# Design review: an antibody Fv against Thermobifida halotolerans arsenate reductase

The target was arsenate reductase from Thermobifida halotolerans, possibly a single domain of the protein. Its binding site spanned one face of a β-sheet, an adjoining loop and the helical surface beside them. Every structure and binding outcome here was computed, and none was measured.

Target sequence: MAEFDLLLATGMRAVARPEPSRLRLALDPAHESAARDLADRESRCCPFFTFAFTRYGGRLLVEVSVPDPRVPVLDALADRAVAVLRGASR

Starting Fv: VH: QVQLLESGGGLVQPGGSLRLSCAASGFTSKYDTMSWVRQAPGKGLEWVSGIDRNGYFIYYADSVKGRFTISRDNSKNTLYLQMNSLRAEDTAVYYCARRVVFRGGNRIREYWGQGTLVTVSS VL: QSVLTQPPSASGTPGQRVTISCSGSSSNIGRYDVSWYQQLPGTAPKLLIYKNNKRPSGVPDRFSGSKSGTSASLAISGLQSEDEADYYCSAEDSSLDAHVFGGGTKLTVL

Folding the sequences together gives this model.
């Protein structure tokens, strides 16, 4: 969870939830290597996370996926992401 | 009880423009995706465009990129599709669809309108 | 031509089990969850299956879905006359950055 706070703080611009087990984040592309590094460390700690990175329209998109039993973990992450965005927008 | 109602369809000449609306009623949700899906007469379903709750994640089918613009106004609970440079192959019933993701498990709801007909003909 | 391939038609008799296939690729079904839709004549599509094998509330359990590799299947057991409809598979596609539908299968109940 601490690694996700760091990932969210790397300039997250938007969050969406296309499915219950999938969370989509838009990050500042300047932070790609840091974000990949954080995702990689989190995957080693908590191997039920899957991270997929895509560049689209000058944006860095990160999808975080979990197996069905771990959806409550993703719920908590989604709530934190929304809270970070609301706090960052001031 | 109607949840989604499309409007704005009609007859237009090639090269013309139309703006479709989809009025949503009922509850609001933090996590929804709204989409336009079209169906030409006697043909299958074709996904056209999608937009997330806050309007940041926007996607288009290749067949409409550069000509169509999706948007939403959450204060009016309304989805829009601005269609420019219309072609005969854009003739279809246009459906509005909404997928809502609920917290607490693998739960979703998906709602569809009844569609609005767009005819592009000279 | 559809990115996802379905047989154009299928048939069965009441009480039988029918399956409808959906063939895709690594950029769509191989990577993302599959949904299935039912479209009765003259009506809007209705979601039958999401996340490969989950049924929304109100969909009978005689409808089931599965996915293997780059292919998906919809099964309808205990076939009934009201199941006569068009059926579509759907998934995201990473190479198109879009959602795609299969070409549809017209199911006839004999």
């Amino acid at each position: 969870m601490a690694e996700f706070d760091l990932l969210l703080a790397t300039g997250m611009r938007a969050v969406a939830r296309p499915e219950p087990s999938r969370l989509r984040l838009a990050l500042d592309p300047a932070h790609e290597s840091a974000a990949r590094d954080l995702a990689d460390r989190e995957s080693r700690c908590c191997p039920f996370f899957t991270f997929a990175f895509t560049r689209y329209g000058g944006r860095l998109l990160v999808e975080v996926s979990v197996p069905d039993p771990r959806v409550p973990v993703l719920d908590a992450l989604a709530d934190r992401a929304v809270a970070v965005l609301r706090g960052a927008s001031r | 009880q109607v949840q989604l109602l499309e409007s704005g369809g009609g007859l237009v000449q090639p090269g013309g423009s139309l703006r479709l609306s989809c009025a949503a009623s009922g509850f609001t949700s933090k996590y929804d995706t709204m989409s336009w899906v079209r169906q030409a007469p006697g043909k299958g379903l074709e996904w056209v465009s999608g937009i997330d709750r806050n309007g940041y994640f926007i996607y288009y089918a290749d067949s409409v990129k550069g000509r169509f613009t999706i948007s939403r106004d959450n204060s009016k609970n309304t989805l829009y599709l601005q269609m420019n440079s219309l072609r005969a192959e854009d003739t279809a019933v246009y459906y509005c669809a909404r997928r809502v993701v609920f917290r607490g498990g693998n739960r979703i709801r998906e709602y569809w309108g009844q569609g609005t007909l767009v005819t592009v003909s000279s | 031509q559809s990115v996802l391939t379905q047989p154009p038609s299928a048939s069965g008799t009441p009480g039988q089990r029918v399956t409808i296939s959906c063939s895709g690729s690594s950029s769509n079904i191989g990577r993302y969850d599959v949904s299935w839709y039912q479209q009765l004549p003259g009506t809007a599509p209705k979601l039958l299956i999401y996340k490969n094998n989950k049924r929304p509330s109100g969909v009978p359990d005689r409808f089931s879905g599965s996915k293997s590799g780059t292919s998906a299947s919809l099964a309808i057991s205990g076939l009934q006359s009201e199941d006569e409809a068009d059926y579509y598979c759907s998934a995201e596609d990473s190479s198109l950055d879009a959602h795609v539908f299969g070409g549809g299968t017209k199911l006839t109940v004999l």

Binder residues carry the prefix H: for the heavy chain or L: for the light chain, and target residues have no prefix. Numbering is sequential along each chain and follows no antibody scheme.

In the starting model, CDR-H2 lay across the strands carrying Ala14 and Arg24, and CDR-H1 touched Arg17 and Val82. CDR-H3 reached from the loop at Glu19 and Pro20 to the helical residues Asp75 and Asp79. The light chain met Ser21, Arg22, Arg24, Tyr56 and Asp68. A script chose the mutations, and each variant was built on the running best and compared with it.

## 1. H:K30Q+H:F57S

H:K30Q+H:F57S probably impaired binding severely, as the variant could not be placed on the target with confidence. H:Lys30 in CDR-H1 had only grazed Asp79. H:Phe57 in CDR-H2 had covered a broad patch of the sheet, formed by Ala14, Val15, Ala16, Arg24, Leu25, Ala26 and Leu61.

Serine is too small and polar to cover such a mostly nonpolar surface, making the lost ring the likelier cause. However, glutamine also removed a positive charge near an acidic residue, and neither mutation was tested alone. The starting design remained the running best.

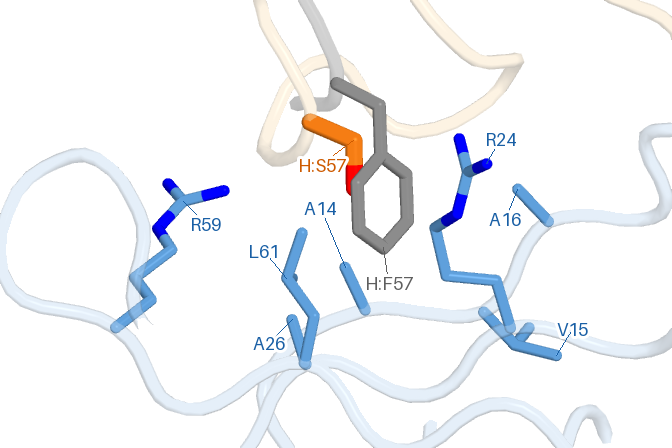
H:F57S near target Ala14, Val15, Ala16, Arg24, Ala26 and Leu61, with the old side chain gray, the new one orange and target residues blue. In every panel, a dashed line is a polar contact in that particular model; the description keeps to bonds found in a majority of the models.

## 2. H:D52F+H:Y59P

Upon H:D52F+H:Y59P, the complex was predicted to form far less readily, and no reliable binding mode emerged. Both positions lay in CDR-H2, where H:Asp52 had rested against Ala16, and H:Tyr59 had hydrogen-bonded to Arg24 and packed against the target's Tyr56.

Phenylalanine put a large ring in place of a small acid. Proline removed the tyrosine's ring and hydroxyl and restricted the backbone. Either could have disturbed the way CDR-H2 met the sheet, and this variant could not distinguish them. Both were discarded.

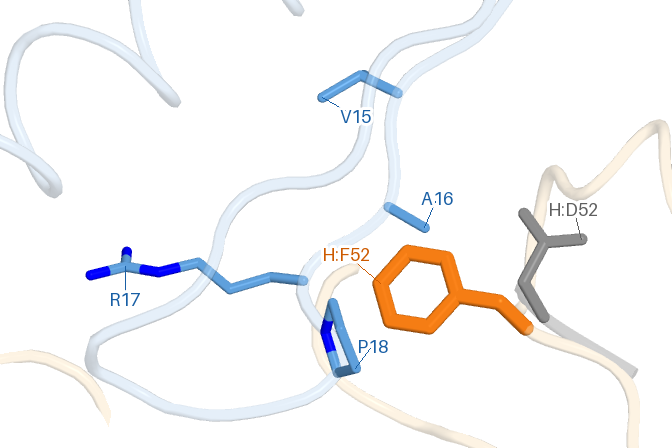
H:D52F superposed on the earlier design's pose, beside target Val15, Ala16, Arg17 and Pro18.

## 3. H:I108L

When H:I108L was modeled, the stability of the complex was essentially unaffected. H:Ile108 in CDR-H3 had packed against Pro20, and leucine kept that contact while also reaching Glu19. Elsewhere, L:Arg31 gained a hydrogen bond to Thr54, and L:Tyr32 lost its packing against Arg22.

The two side chains match in size and are both nonpolar, so the proline ring apparently accepted either shape. Isoleucine stayed in the running best.

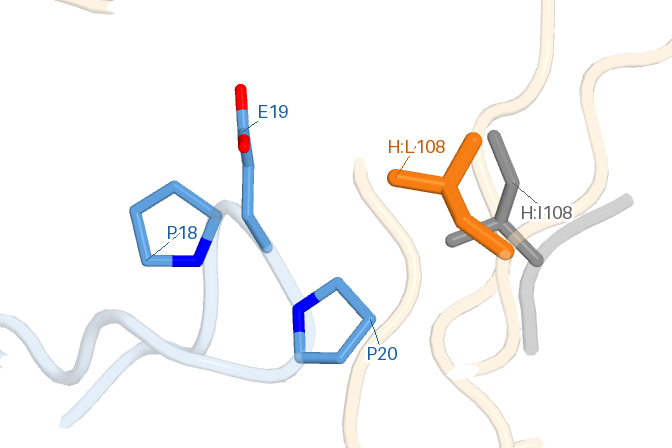
H:I108L beside target Pro18, Glu19 and Pro20.

## 4. H:Y56Q

In the predictions, H:Y56Q appeared to boost binding. H:Tyr56 in CDR-H2 had packed against Arg13, Ala14, Ala26 and Arg59, with a backbone hydrogen bond to Arg59. Glutamine retained only the Ala14 contact and the backbone bond.

The ring was evidently dispensable. A slimmer, flexible polar side chain may have sat more easily between the arginines, although the contacts alone did not explain the gain. This variant became the running best.

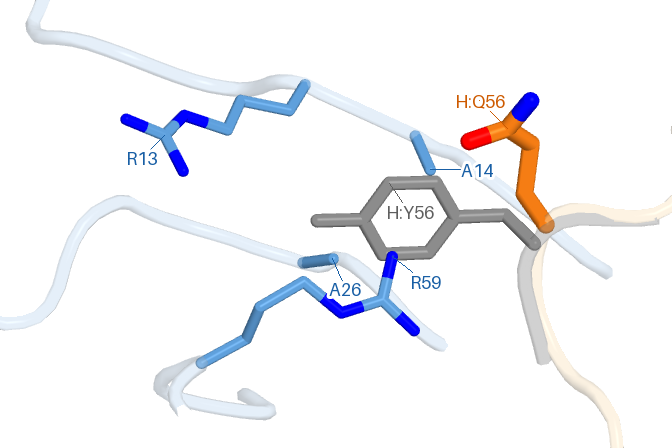
H:Y56Q among target Arg13, Ala14, Ala26 and Arg59.

## 5. H:Y31F

H:Y31F probably weakened binding greatly, leaving the model without a dependable arrangement of the complex. H:Tyr31 in CDR-H1 had packed against Arg17 and Val82, where the loop met the helical surface.

The mutation removed only a hydroxyl, and that group had shown no hydrogen bond to the target. The contacts therefore offered no explanation for so large an effect in this background. The running best kept its tyrosine.

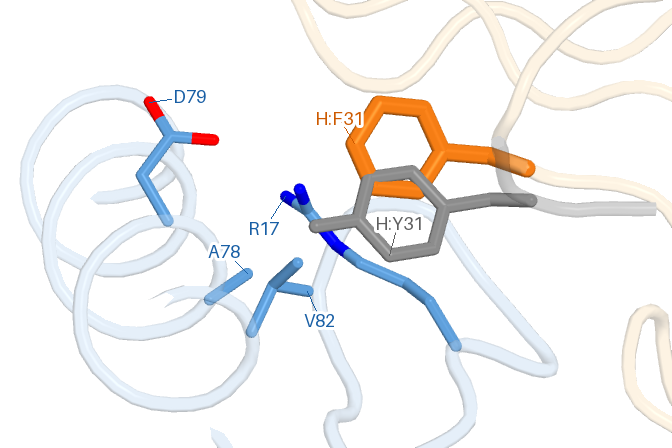
H:Y31F superposed on the earlier design's pose, near target Arg17, Ala78, Asp79 and Val82.

## 6. H:V101I

Upon H:V101I, the modeled complex formed about as readily as before. H:Val101 in CDR-H3 had lain against Arg17, Glu19 and Pro20. Isoleucine stayed on Glu19 and Pro20 but lost Arg17.

Both residues are β-branched and nonpolar, and the loop seemed to accommodate the extra carbon without benefiting from it. The running best was unchanged.

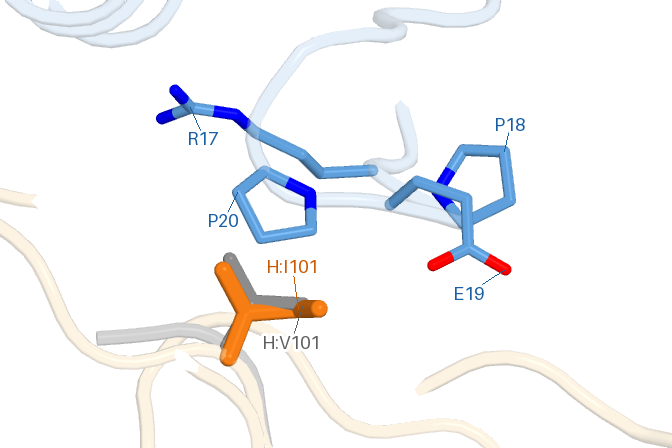
H:V101I against the target loop from Arg17 to Pro20.

## 7. H:D52F

When H:D52F was modeled alone, the complex was destabilized. The Fv adopted a different pose, in which H:Phe52 packed against Arg17 and Pro20, whereas H:Asp52 had touched Ala16.

The shift suggested that the ring was a poor substitute for aspartate in the original arrangement. This mutation may thus have contributed to the loss in variant 2, although that loss was larger and arose in a slightly different background. Aspartate was retained.

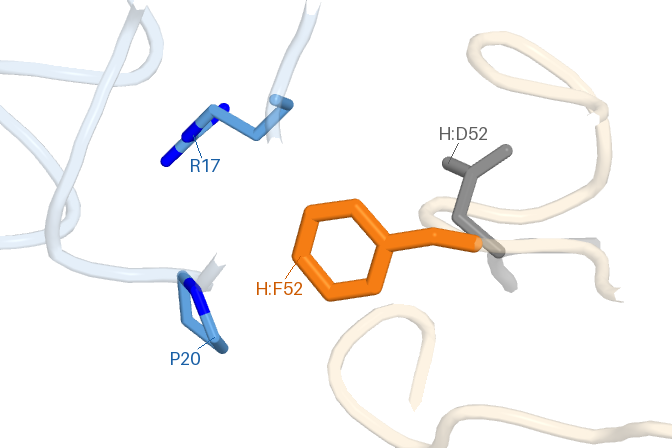
H:D52F near target Arg17 and Pro20, with the earlier binder superposed on the variant's pose.

## 8. H:R99V

By the computed result, H:R99V appeared to compromise binding badly, and the position of the Fv became uncertain. H:Arg99, at the base of CDR-H3, had formed a salt bridge with Glu19.

Valine has neither the charge nor the reach to meet that carboxylate. The salt bridge plausibly anchored the heavy chain to the target loop, though the arginine may also have supported the shape of CDR-H3. It remained in the running best.

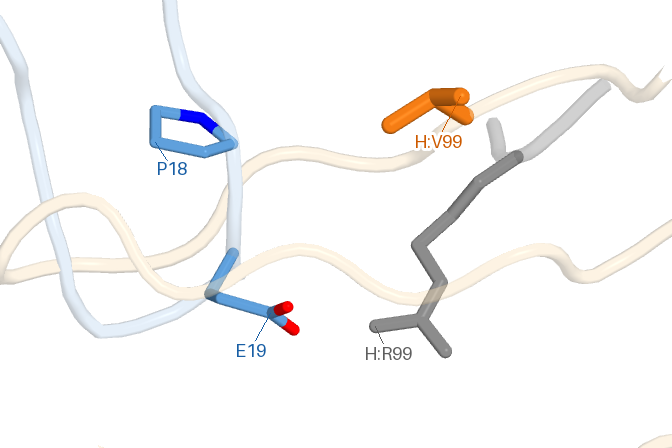
H:R99V superposed on the earlier design's pose, beside target Pro18 and Glu19.

## 9. H:V101I+L:D97H

H:V101I+L:D97H probably improved binding, according to the model. H:Ile101 again packed against Glu19 and Pro20 and gave up valine's contact with Arg17. In CDR-L3, L:His97 packed against the target's Tyr56, as L:Asp97 had done.

Other contacts shifted too. L:Tyr32 gained packing and a hydrogen bond with Glu63, while L:Asp33 came close to the like-charged Glu19 and H:Ile58 lost a backbone hydrogen bond to Tyr56.

Because H:V101I alone had been neutral in variant 6, the gain pointed to histidine, either by itself or together with isoleucine. A largely neutral imidazole ring may suit an aromatic neighbor better than a carboxylate does. Both mutations entered the running best.

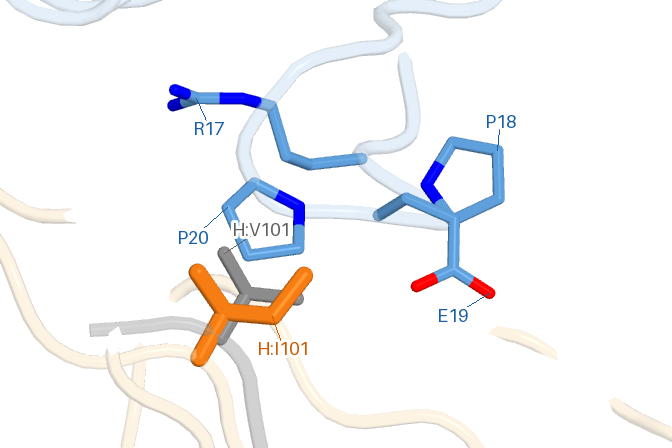
H:V101I beside target Arg17, Pro18, Glu19 and Pro20.

## 10. H:R103Y

Upon H:R103Y, the complex was expected to form about as readily as that of the running best. H:Arg103 in CDR-H3 had made a salt bridge with Asp79. Tyrosine hydrogen-bonded to the same residue and packed against it, and H:Tyr59 regained its hydrogen bond to Arg24.

A long, neutral donor thus seemed able to stand in for the positive charge at this helical site. With no advantage shown, arginine was kept.

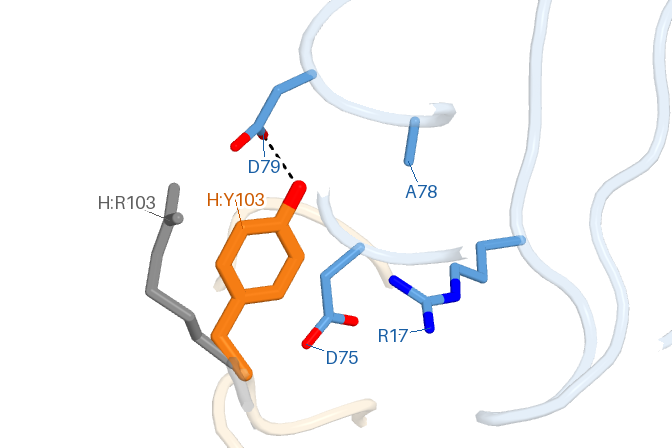
H:R103Y near target Arg17, Asp75, Ala78 and Asp79.

## 11. H:G104K

When H:G104K was modeled, the complex was about as stable as before. H:Gly104 in CDR-H3 had made a backbone hydrogen bond to Asp75, whereas lysine formed no consistent contact with the target. H:Asn106 also lost its packing against Asp68, and the bond between H:Tyr59 and Arg24 appeared again.

Placing a positive charge near an acidic surface did not produce a salt bridge. The lost contacts cost little overall, suggesting that this stretch of CDR-H3 was forgiving. Glycine stayed.

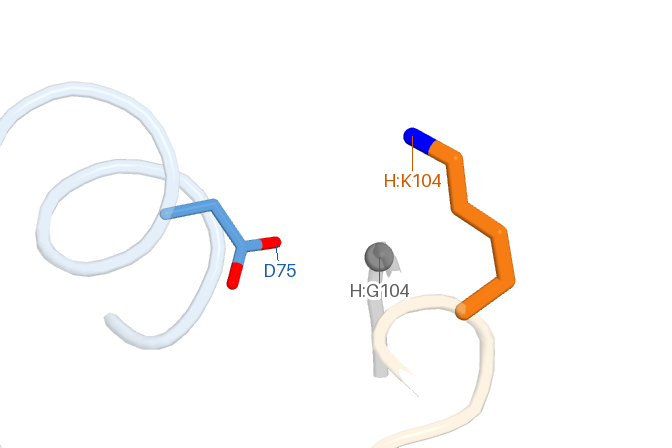
H:G104K near target Asp75.

## 12. H:D52N

Computationally, H:D52N appeared to reduce binding. Asparagine rested against Ala16 just as H:Asp52 had. Nearby, H:Phe57 lost contact with Leu25, while H:Tyr59 gained the hydrogen bond to Arg24.

Asparagine is nearly the same size as aspartate, so bulk alone could not account for this position's sensitivity. Both it and phenylalanine removed the carboxylate, which may have helped organize CDR-H2 or complemented the nearby arginines, although no salt bridge to the target was seen. The mutation was dropped.

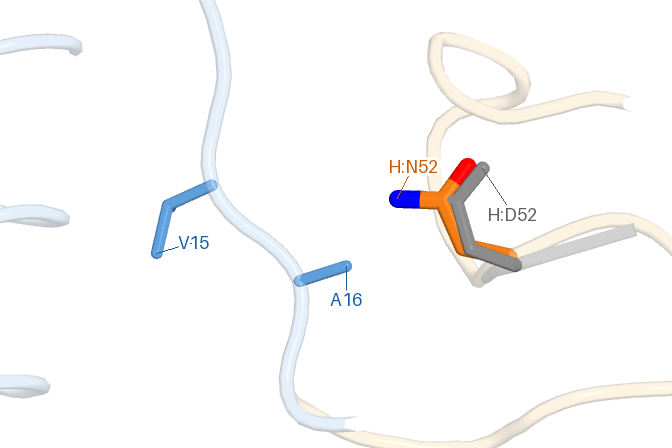
H:D52N beside target Val15 and Ala16.

## 13. L:E92D

L:E92D probably made little difference to predicted binding. L:Glu92 in CDR-L3 had formed salt bridges with Arg22 and Arg24 while lying close to the like-charged Glu63. The shorter aspartate kept only the bridge to Arg22 but was no longer close to Glu63. H:Tyr59 gained packing and a hydrogen bond with Arg24, and L:Tyr32 lost its packing against Glu63.

Reduced repulsion and the new contacts with Arg24 may have offset the missing salt bridge. The running best retained glutamate.

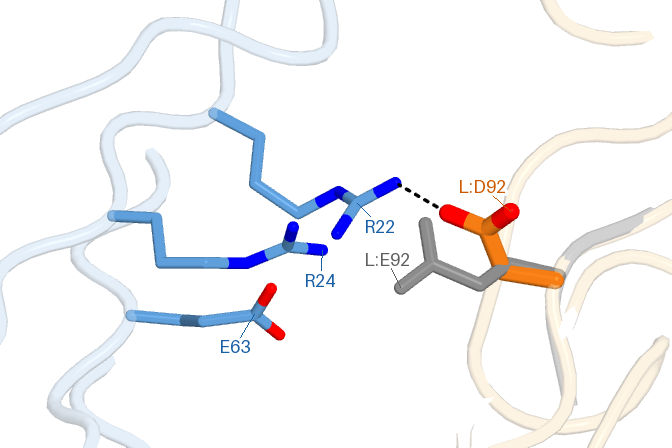
L:E92D among target Arg22, Arg24 and Glu63.

## 14. H:Y31F

Upon H:Y31F, the complex was predicted to form more readily. In the running best, H:Tyr31 had packed against Arg17 and Ala78. Phenylalanine kept those contacts and added Val15, Ala16 and Val82.

Without its hydroxyl, the ring apparently settled further into the nonpolar patch between strand and helix. The same mutation had been strongly unfavorable in variant 5, before H:V101I+L:D97H was present, so its value depended on the rest of the Fv. This variant became the running best.

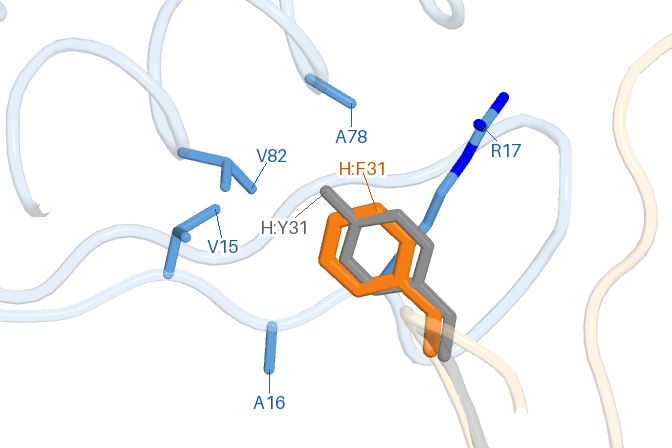
H:Y31F among target Val15, Ala16, Arg17, Ala78 and Val82.

## 15. L:H97D

When L:H97D was modeled, the complex was strongly destabilized. The restored aspartate still packed against the target's Tyr56, as histidine had, so the contacts did not reveal the cause.

This reversion isolated position 97 and supported the reading of variant 9 that histidine was the better partner for the tyrosine ring. It also echoed variant 5, since both designs that combined H:Phe31 with L:Asp97 fared very poorly. Histidine was retained.

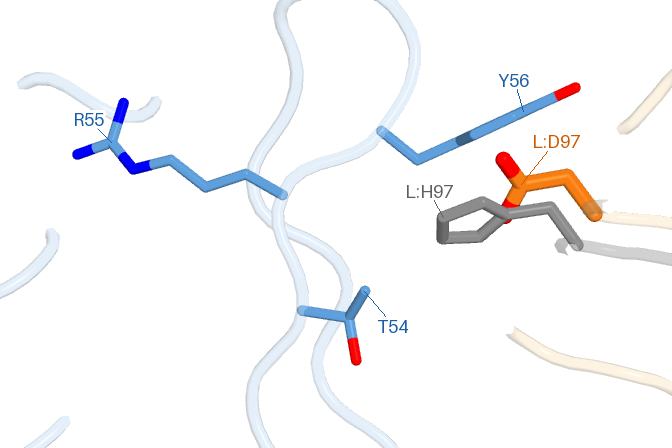
L:H97D beside target Thr54, Arg55 and Tyr56.

## The overall best design

The best design was variant 14, which carried H:Y31F+H:Y56Q+H:V101I+L:D97H. It was predicted to bind far better than the starting Fv, and its interface was modeled with confidence.

Final Fv: VH: QVQLLESGGGLVQPGGSLRLSCAASGFTSKFDTMSWVRQAPGKGLEWVSGIDRNGQFIYYADSVKGRFTISRDNSKNTLYLQMNSLRAEDTAVYYCARRVIFRGGNRIREYWGQGTLVTVSS VL: QSVLTQPPSASGTPGQRVTISCSGSSSNIGRYDVSWYQQLPGTAPKLLIYKNNKRPSGVPDRFSGSKSGTSASLAISGLQSEDEADYYCSAEDSSLHAHVFGGGTKLTVL

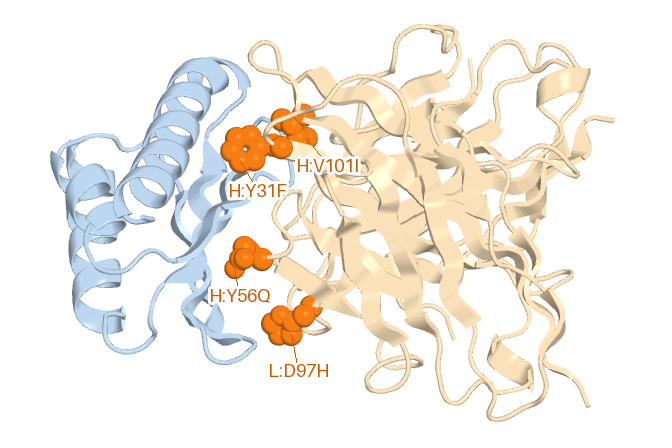
The final complex, with the target pale blue, the binder pale orange and side chains that differ from the start shown as orange spheres.

## What this target wants from a binder

The predictions favored aromatic cover for the target's nonpolar patches. H:Phe31 fitted among Val15, Ala16, Ala78 and Val82, but helped only with H:Ile101 and L:His97 present. Histidine was clearly preferred to aspartate against the target's Tyr56. H:Phe57 covered the sheet from Ala14 to Leu61, although its importance was inferred from its contacts and a double mutant.

Among polar positions, the models favored H:Arg99 opposite Glu19, aspartate at H:52, and glutamine over tyrosine at H:56. Either acid served at L:92 opposite Arg22. The salt bridges from L:Lys51 and L:Lys54 to Asp68 were present in both the starting and final designs but went untested. CDR-H3 offered latitude, accepting valine or isoleucine at H:101, arginine or tyrosine at H:103, glycine or lysine at H:104, and isoleucine or leucine at H:108.

The predictions argued against removing the carboxylate at H:52, replacing H:Arg99 with a short nonpolar residue, and placing aspartate at L:97, especially alongside H:Phe31. Serine at H:57 and proline at H:59 also warranted caution, though each was seen only in a pair of mutations.